Scientist: Which surface of this archaeal ADP-ribose pyrophosphatase does the 79-residue minibinder cover?

The target sequence is: MSITRSSHRDGAKAFIQRGSEVLVTRERRSDGSIYYSLPGGGIEPGESTHDAVKRELSEELGCAGTVGNCLGSCSYTHQSIDATTEYELFAVRLHGEPAPDEREGIVGVEWHRPAAVPELMLDPLAEAVRQTTSPAAPK

The starting binder is: SESSEEEEFLMLMFFLNQAMKRLKPLLSKSELQKVYKRFKEAAKRLLEEGVPPSSIYAILSFFIDYVEEVAEEEKRAAQ

This is the structural model for those sequences.
């Protein structure tokens, strides 16, 4: 009996705080449906994790940023294609005001307390956000 | 859930990520990044033009094989 394995990649997401709130992306699928996520995506071949986060900030939000420590991780399975991205979440200080890029599927940004992220946020990311900043903010 | 076109593009990205591992020992980091970016852009364009995914996989596989062959020849010539 052969063992079949789903496809895997590594990814990185930006955890951007302003006061007690975290920045989430409002994203539209091609069918028009809305979901919420964090800025970020897959790490590309030849790319460091640090550079992947910076690239995604530029592409999705038109901003530079300072990337800090890894704050946590989560696994997201893309059920329809049987593939999994292993995300690490990094503290990020954003430089400038986010300008969501609709060509990247980002239709807006919102600031939410970790305990009150939108219901349509991808479940593993919502849980990771709640665990990362509650009950105490890291030093 | 994701739409079928978004799913196909994501599948192609997973495919490219895995396939580029063949080129990793042959190319510098910057060369690997440039090659990946060009394949990603080509995959996106071909999907947008309605090329069947099976044809896109074949096209990308052909060019990945070609890049590998040229890079291997360059490595041998430098020895």
């Amino acid at each position: 009996m052969s063992i079949t394995r789903s496809s895997h990649r590594d990814g990185a997401k930006a955890f951007i705080q302003r006061g007690s709130e975290v920045l989430v992306t409002r994203e539209r699928r091609s069918d028009g449906s809305i979901y919420y996520s964090l800025p970020g995506g897959g790490i590309e071949p030849g790319e460091s994790t640090h550079d992947a986060v910076k690239r995604e900030l530029s592409e999705e939000l038109g901003c530079a940023g300072t990337v800090g420590n890894c704050l946590g991780s989560c696994s997201y399975t893309h059920q329809s294609i049987d593939a999994t991205t292993e995300y690490e979440l990094f503290a990020v200080r954003l430089h400038g005001e986010p300008a969501p890029d609709e060509r990247e599927g980002i239709v807006g940004v919102e600031w939410h307390r970790p305990a009150a992220v939108p219901e349509l946020m991808l479940d593993p990311l919502a849980e990771a956000v709640r665990q990362t900043t509650s009950p105490a903010a890291p030093k | 859930s994701e739409s079928s076109e978004e799913e196909e593009f994501l599948m192609l990205m997973f495919f490219l990520n895995q396939a580029m591992k063949r080129l990793k020992p042959l190319l510098s980091k910057s060369e690997l990044q440039k090659v990946y970016k060009r394949f990603k852009e080509a995959a996106k364009r071909l999907l947008e033009e309605g090329v069947p995914p099976s044809s896109i996989y074949a096209i990308l596989s052909f060019f990945i094989d070609y890049v590998e062959e040229v890079a291997e020849e360059e490595k041998r010539a430098a020895q």

Colleague: The binder's first helix lies across the target's strands around His8, His78 and Thr84, reaching the loops that carry Ser30 and Ile81. Its second helix covers the target loop around Glu44, Pro45 and Gly46. All structures and outcomes here are computed, not measured, and real binding may differ.

Scientist: What does M11A do in the first helix?

Colleague: It comes out ahead in the prediction and becomes the parent, the design that further substitutions build on. Alanine rests against the target's Ile81 just as methionine did, suggesting that a small side chain is enough there.

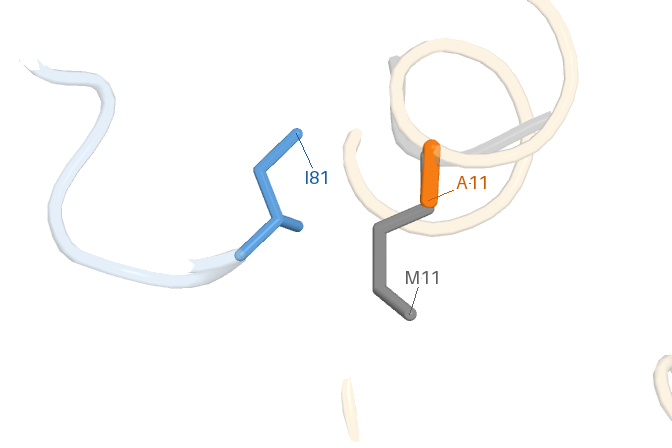
M11A beside target Ile81, with the old side chain gray, the new one orange and target residues blue. In every panel, a dashed line is a polar contact in that particular model; the description keeps to bonds found in a majority of the models.

Scientist: And E6R with F15K, in the same helix?

Colleague: That design falls far behind and cannot be placed reliably on the target. The binder's Glu6 hydrogen-bonded to target Ser30, while Phe15 had no stable contact. Both substitutions add positive charge, and either could be responsible.

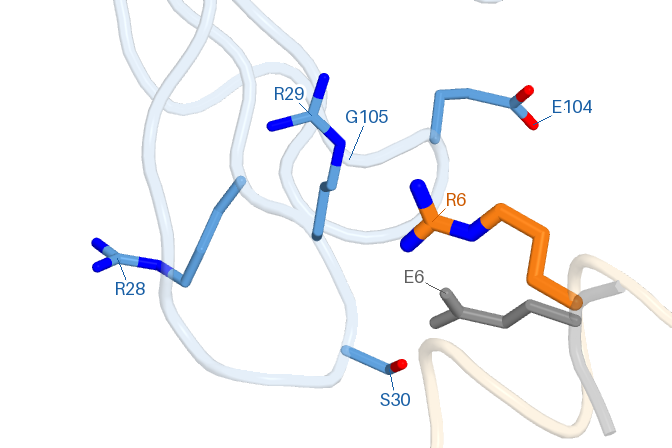
E6R overlaid on the parent's pose, near target Arg28, Arg29 and Ser30.

Scientist: What about E6D with Q33K, in the second helix?

Colleague: The pair comes out ahead, and both are carried forward. The binder shifts, and its shorter Asp6 only grazes target Ser30. Lys33 still lies against target Gly46 but lacks glutamine's hydrogen bond to that backbone. These contacts don't explain the gain.

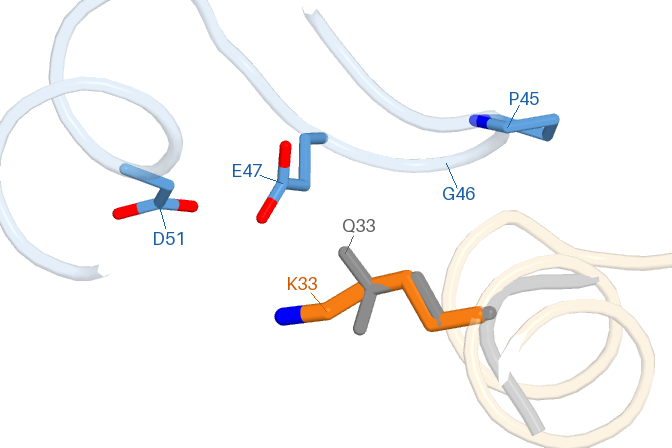
Q33K with target Pro45, Gly46, Glu47 and Asp51.

Scientist: How does N17D fare with Y57Q, in the third helix?

Colleague: Far behind the parent. The binder's Asn17 hydrogen-bonded to the backbone of target Ile43, whereas Asp17, in a shifted pose, just brushes target Arg9. Aspartate lacks asparagine's donor group, which may matter. Position 57 has no lasting contact either way, and contacts gained near the binder's N-terminus don't compensate.

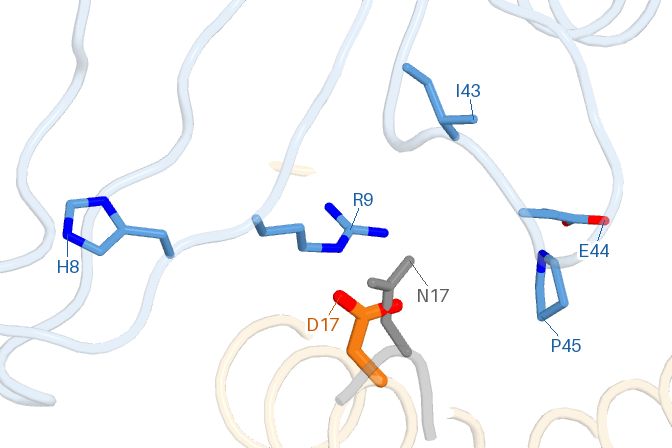
N17D with target Arg9, Ile43 and their neighbours.

Scientist: Suppose N17D comes with S3V, in the N-terminal loop.

Colleague: This also lands far behind, with no dependable pose. In the parent, Ser3 hydrogen-bonds to target Glu60 and, through its own backbone, to Tyr35. Valine removes its hydroxyl. Suspicion grows around Asp17, though neither design isolates it.

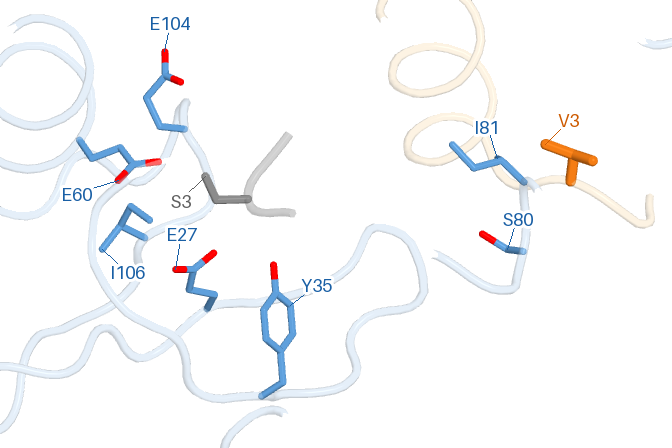
S3V overlaid on the parent's pose, near target Tyr35, Glu60, Ser80 and Ile81.

Scientist: What happens with S1L and Y36R?

Colleague: The prediction puts them far behind and finds no convincing placement. The binder's Ser1 hydrogen-bonded to target Glu60, and Tyr36, in the second helix, lay against target Glu44 and Pro45. Aromatic rings pack well on proline, so losing tyrosine is a plausible cause.

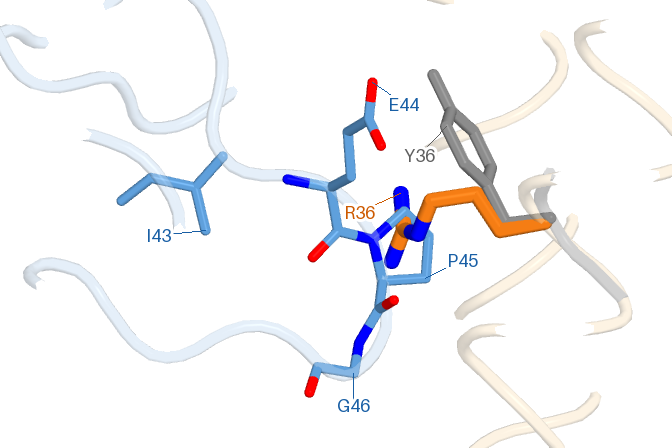
Y36R overlaid on the parent's pose, beside target Glu44 and Pro45.

Scientist: And E2P together with K33I?

Colleague: They come out behind, so the parent stays. The binder's Glu2 hardly reached target Arg9; after a shift, Pro2 touches target Asp31 and its backbone hydrogen-bonds to Ser30. Ile33 keeps lysine's contact with target Gly46. Nothing there clearly accounts for the setback.

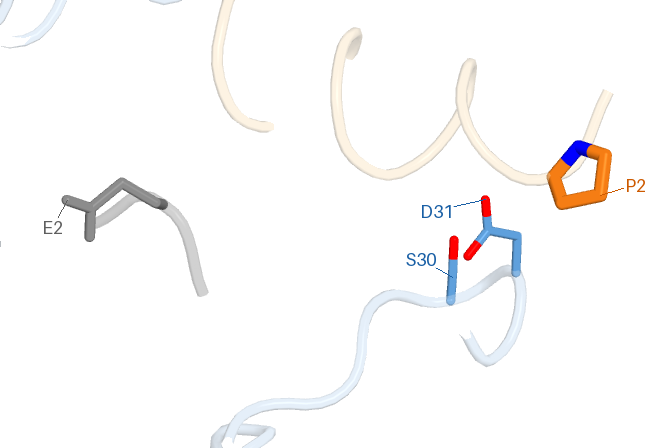
E2P near target Ser30 and Asp31, with the parent overlaid on the new pose.

Scientist: What does E5A do alone?

Colleague: It comes out about level and isn't kept. Neither side chain at this first-helix position holds a target contact, so the glutamate looks dispensable. Elsewhere, the binder's Leu32 gains contact with target Gly46, without evident benefit.

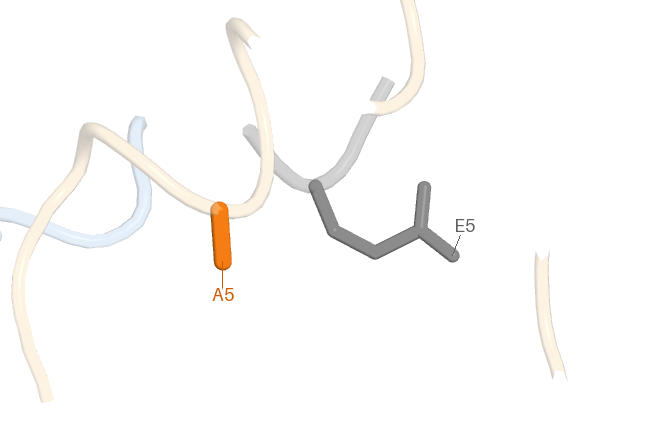
E5A with the parent overlaid on the new pose and no target residue close enough to draw.

Scientist: How about S3L with E5K?

Colleague: This design comes out ahead and is the new parent. Leu3 trades serine's hydrogen bonds for packing against target Ser80 and Ile81, whose nonpolar side chain suits leucine. Lys5 has no steady partner. As the binder shifts, Leu32 meets target Gly46, and Lys33 reaches target Glu47 and forms a salt bridge with Asp51. The gain could arise at either end of the interface.

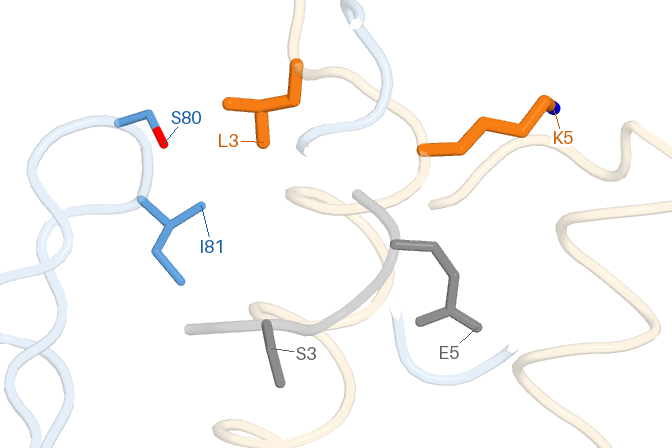
S3L and E5K with target Ser80 and Ile81, the parent overlaid on the new pose.

Scientist: What of L32Q and E49S, both in the second helix?

Colleague: They drop far behind, leaving the pose uncertain. The binder's Leu32 covered target Pro45 and Gly46, while Glu49 had no regular contact. Glutamine makes that packing site more polar, but the pairing leaves the cause open.

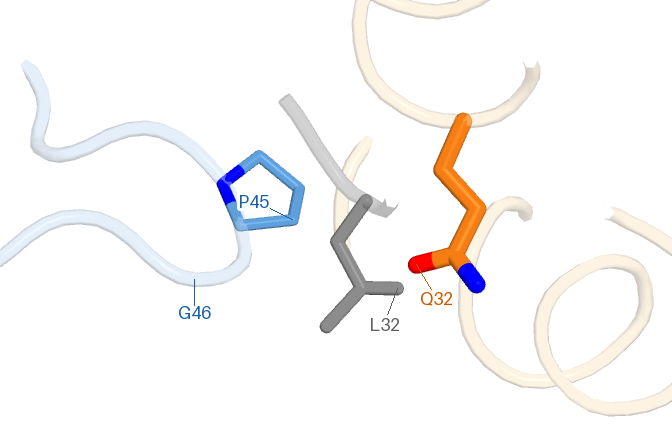
L32Q beside target Pro45 and Gly46.

Scientist: And F14H with K29I?

Colleague: Far behind again, with no reliable placement. The binder's Phe14 sat among target Ser7, His8, Arg9, His78, Ile81, Ala83 and Thr84. Smaller, more polar histidine may fill that site poorly, although the binder also gives up Lys29, which touched target Gly46.

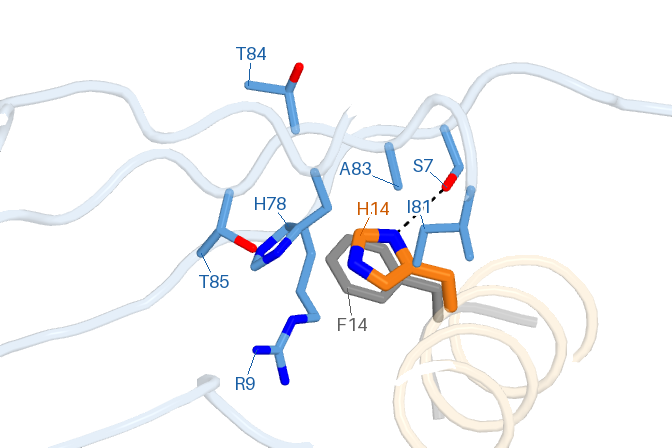
F14H among target Ser7, Arg9, His78, Ile81, Ala83 and Thr84.

Scientist: What if L32Q is paired with Y57K?

Colleague: The prediction is essentially unchanged, and the parent stays. Gln32 preserves leucine's packing against target Pro45 and Gly46 and adds a hydrogen bond to the Gly46 backbone. Binder position 57 remains without a steady contact. Evidently glutamine can fit here.

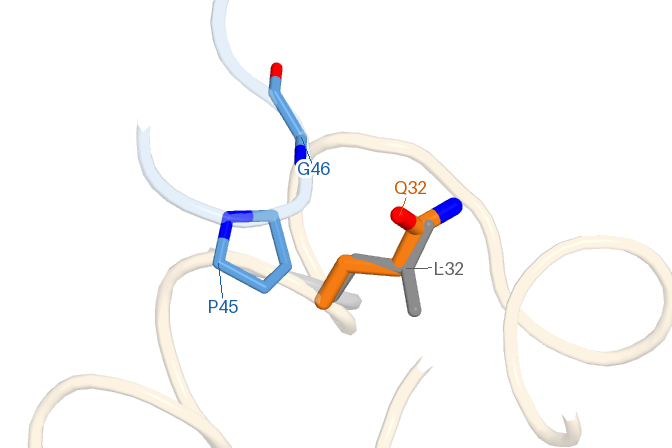
L32Q with the target's Pro45 and Gly46.

Scientist: And L32Q with S61R, in the third helix?

Colleague: That one comes out far behind. The binder shifts, Gln32 loses hold of the target loop, and Asp6 loses the packing and hydrogen bonds it makes with target Ser30 in the current parent. Neither serine nor arginine at 61 engages the target consistently, so any effect from there is presumably indirect.

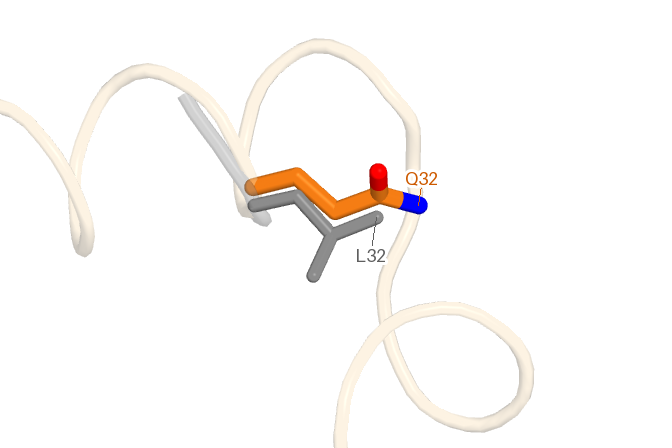
L32Q with the parent overlaid on the new pose and no target residue near enough to draw.

Scientist: How does L32Q do alongside R22K, in the first helix?

Colleague: It trails far behind the parent. The pose moves, Gln32 lacks leucine's contacts, and the binder's Asp6 loses a hydrogen bond to target Ser30. R22K conserves charge at a position with no stable contact, so the size of the drop is hard to explain.

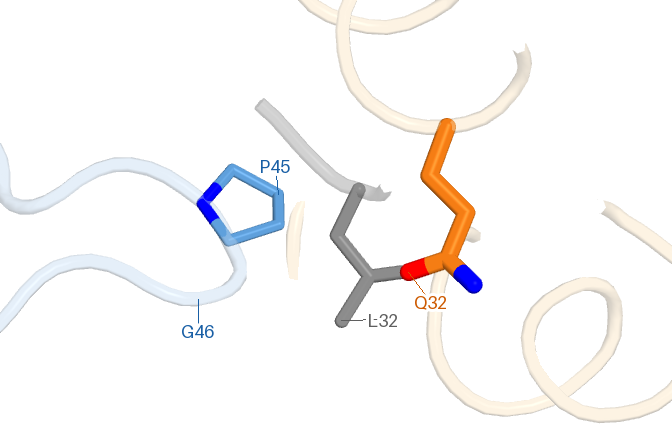
L32Q shown with target Pro45 and Gly46.

Scientist: What about K37R in the second helix and R76A in the third?

Colleague: They come out roughly even with the parent and aren't retained. Unlike lysine, Arg37 forms salt bridges with target Glu44 and Glu59, but it also approaches the target's positive Arg55, and the binder's Lys33 loses its bridge to Asp51. These effects may cancel. Position 76 has no steady partner before or after.

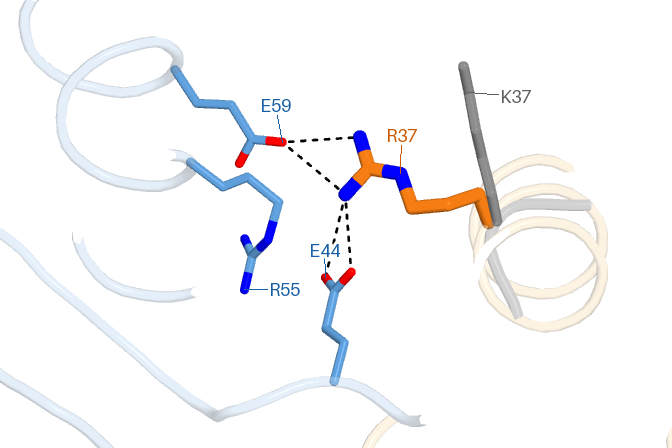
K37R with target Glu44, Arg55 and Glu59.

Scientist: And S4F with K40R?

Colleague: Far behind in the prediction. At binder position 40, arginine behaves like lysine, pairing with target Glu44 close to Arg55. The visible losses are in the N-terminal loop: Phe4 lacks serine's hydrogen bond to target Ser30, and Leu3 leaves target Ser80 and Ile81. That points toward S4F without proving it.

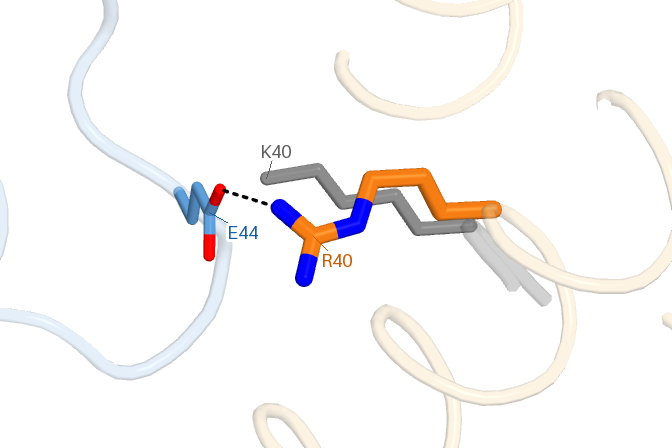
K40R beside target Glu44.

Scientist: What comes of the neighbouring substitutions L32Q and K33V?

Colleague: The design is about level, so the parent remains. Gln32 keeps the packing on target Pro45 and Gly46 and hydrogen-bonds to the latter's backbone. Val33 still touches Gly46 but gives up lysine's contacts with target Glu47 and Asp51. That salt bridge seems not to be essential.

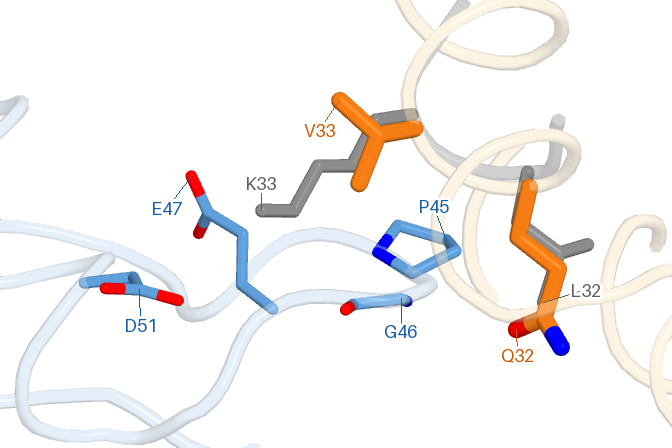
K33V and L32Q with target Pro45, Gly46, Glu47 and Asp51.

Scientist: How do E7L and L32V fare?

Colleague: They come out far behind, without a trustworthy pose. The binder's Glu7, in the first helix, hydrogen-bonded to target Ser80, which a leucine side chain cannot do. Valine may also be too short to reach target Pro45 and Gly46 as leucine or glutamine can.

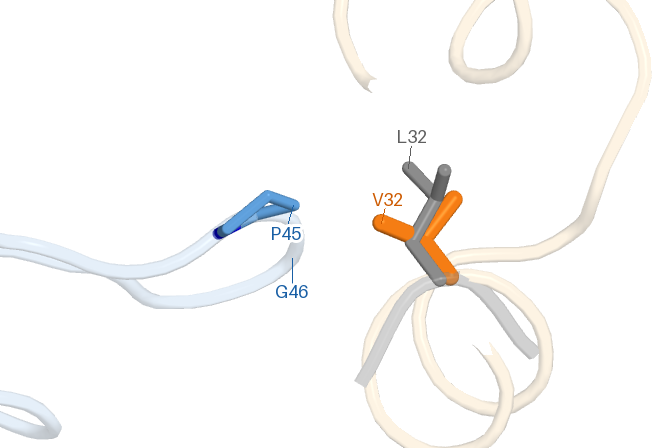
L32V overlaid on the parent's pose, beside target Pro45 and Gly46.

Scientist: And L3M with L32Q?

Colleague: The prediction leaves it far behind and cannot settle its position. The binder's Leu3 lay against target Ser80 and Ile81, and Leu32 against Pro45 and Gly46. More flexible side chains at both sites might loosen the fit, but their effects can't be separated.

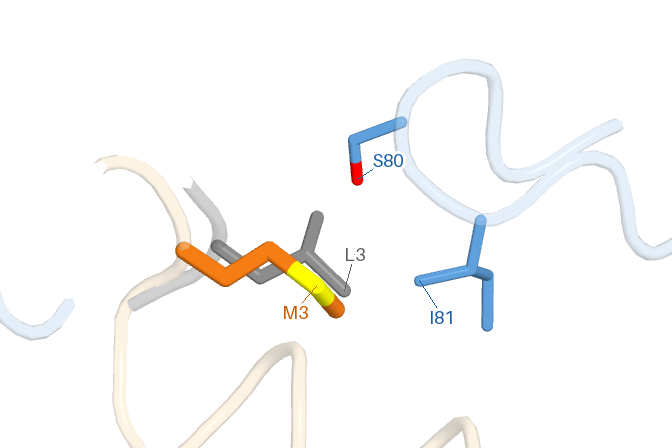
L3M overlaid on the parent's pose, beside target Ser80 and Ile81.

Scientist: Which design is best overall?

Colleague: The one carrying S3L, E5K, E6D, M11A and Q33K. It comes out far ahead of the start, with a confidently predicted interface.

Its sequence is: SELSKDEEFLALMFFLNQAMKRLKPLLSKSELKKVYKRFKEAAKRLLEEGVPPSSIYAILSFFIDYVEEVAEEEKRAAQ

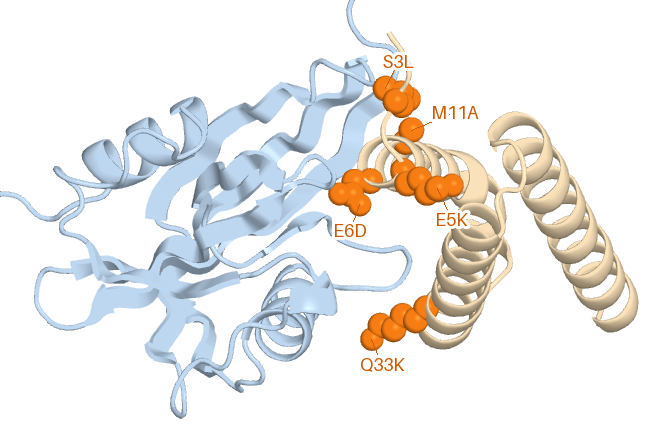
The final complex, with the target pale blue, the binder pale orange and side chains that differ from the start as orange spheres.

Scientist: So what does this target want from a binder?

Colleague: On the first helix, the predictions favor aromatic Phe14 against the target's strands, with nonpolar Leu10 and small Ala11 beside target Ile81, joined by Leu3 from the loop. Only alanine's benefit is shown in isolation. Polar binder residues surround this patch: Ser4 and Asp6 hydrogen-bond to target Ser30, Glu7 to Ser80, and Asn17 to the Ile43 backbone.

Around target Pro45, they favor bulky packing from the binder's Met20, Leu32 and Tyr36, flanked by Lys33 and Lys40 pairing with target Asp51 and Glu44. Extra salt bridges near target Arg55 bring no predicted net gain.

They argue against aspartate at binder position 17, replacing the rings at 14 and 36, or putting hydrophobic side chains at 4 and 7, though each warning rests on paired substitutions. Glutamine at 32 is level at best and often part of a design far behind, so the predictions favor keeping leucine.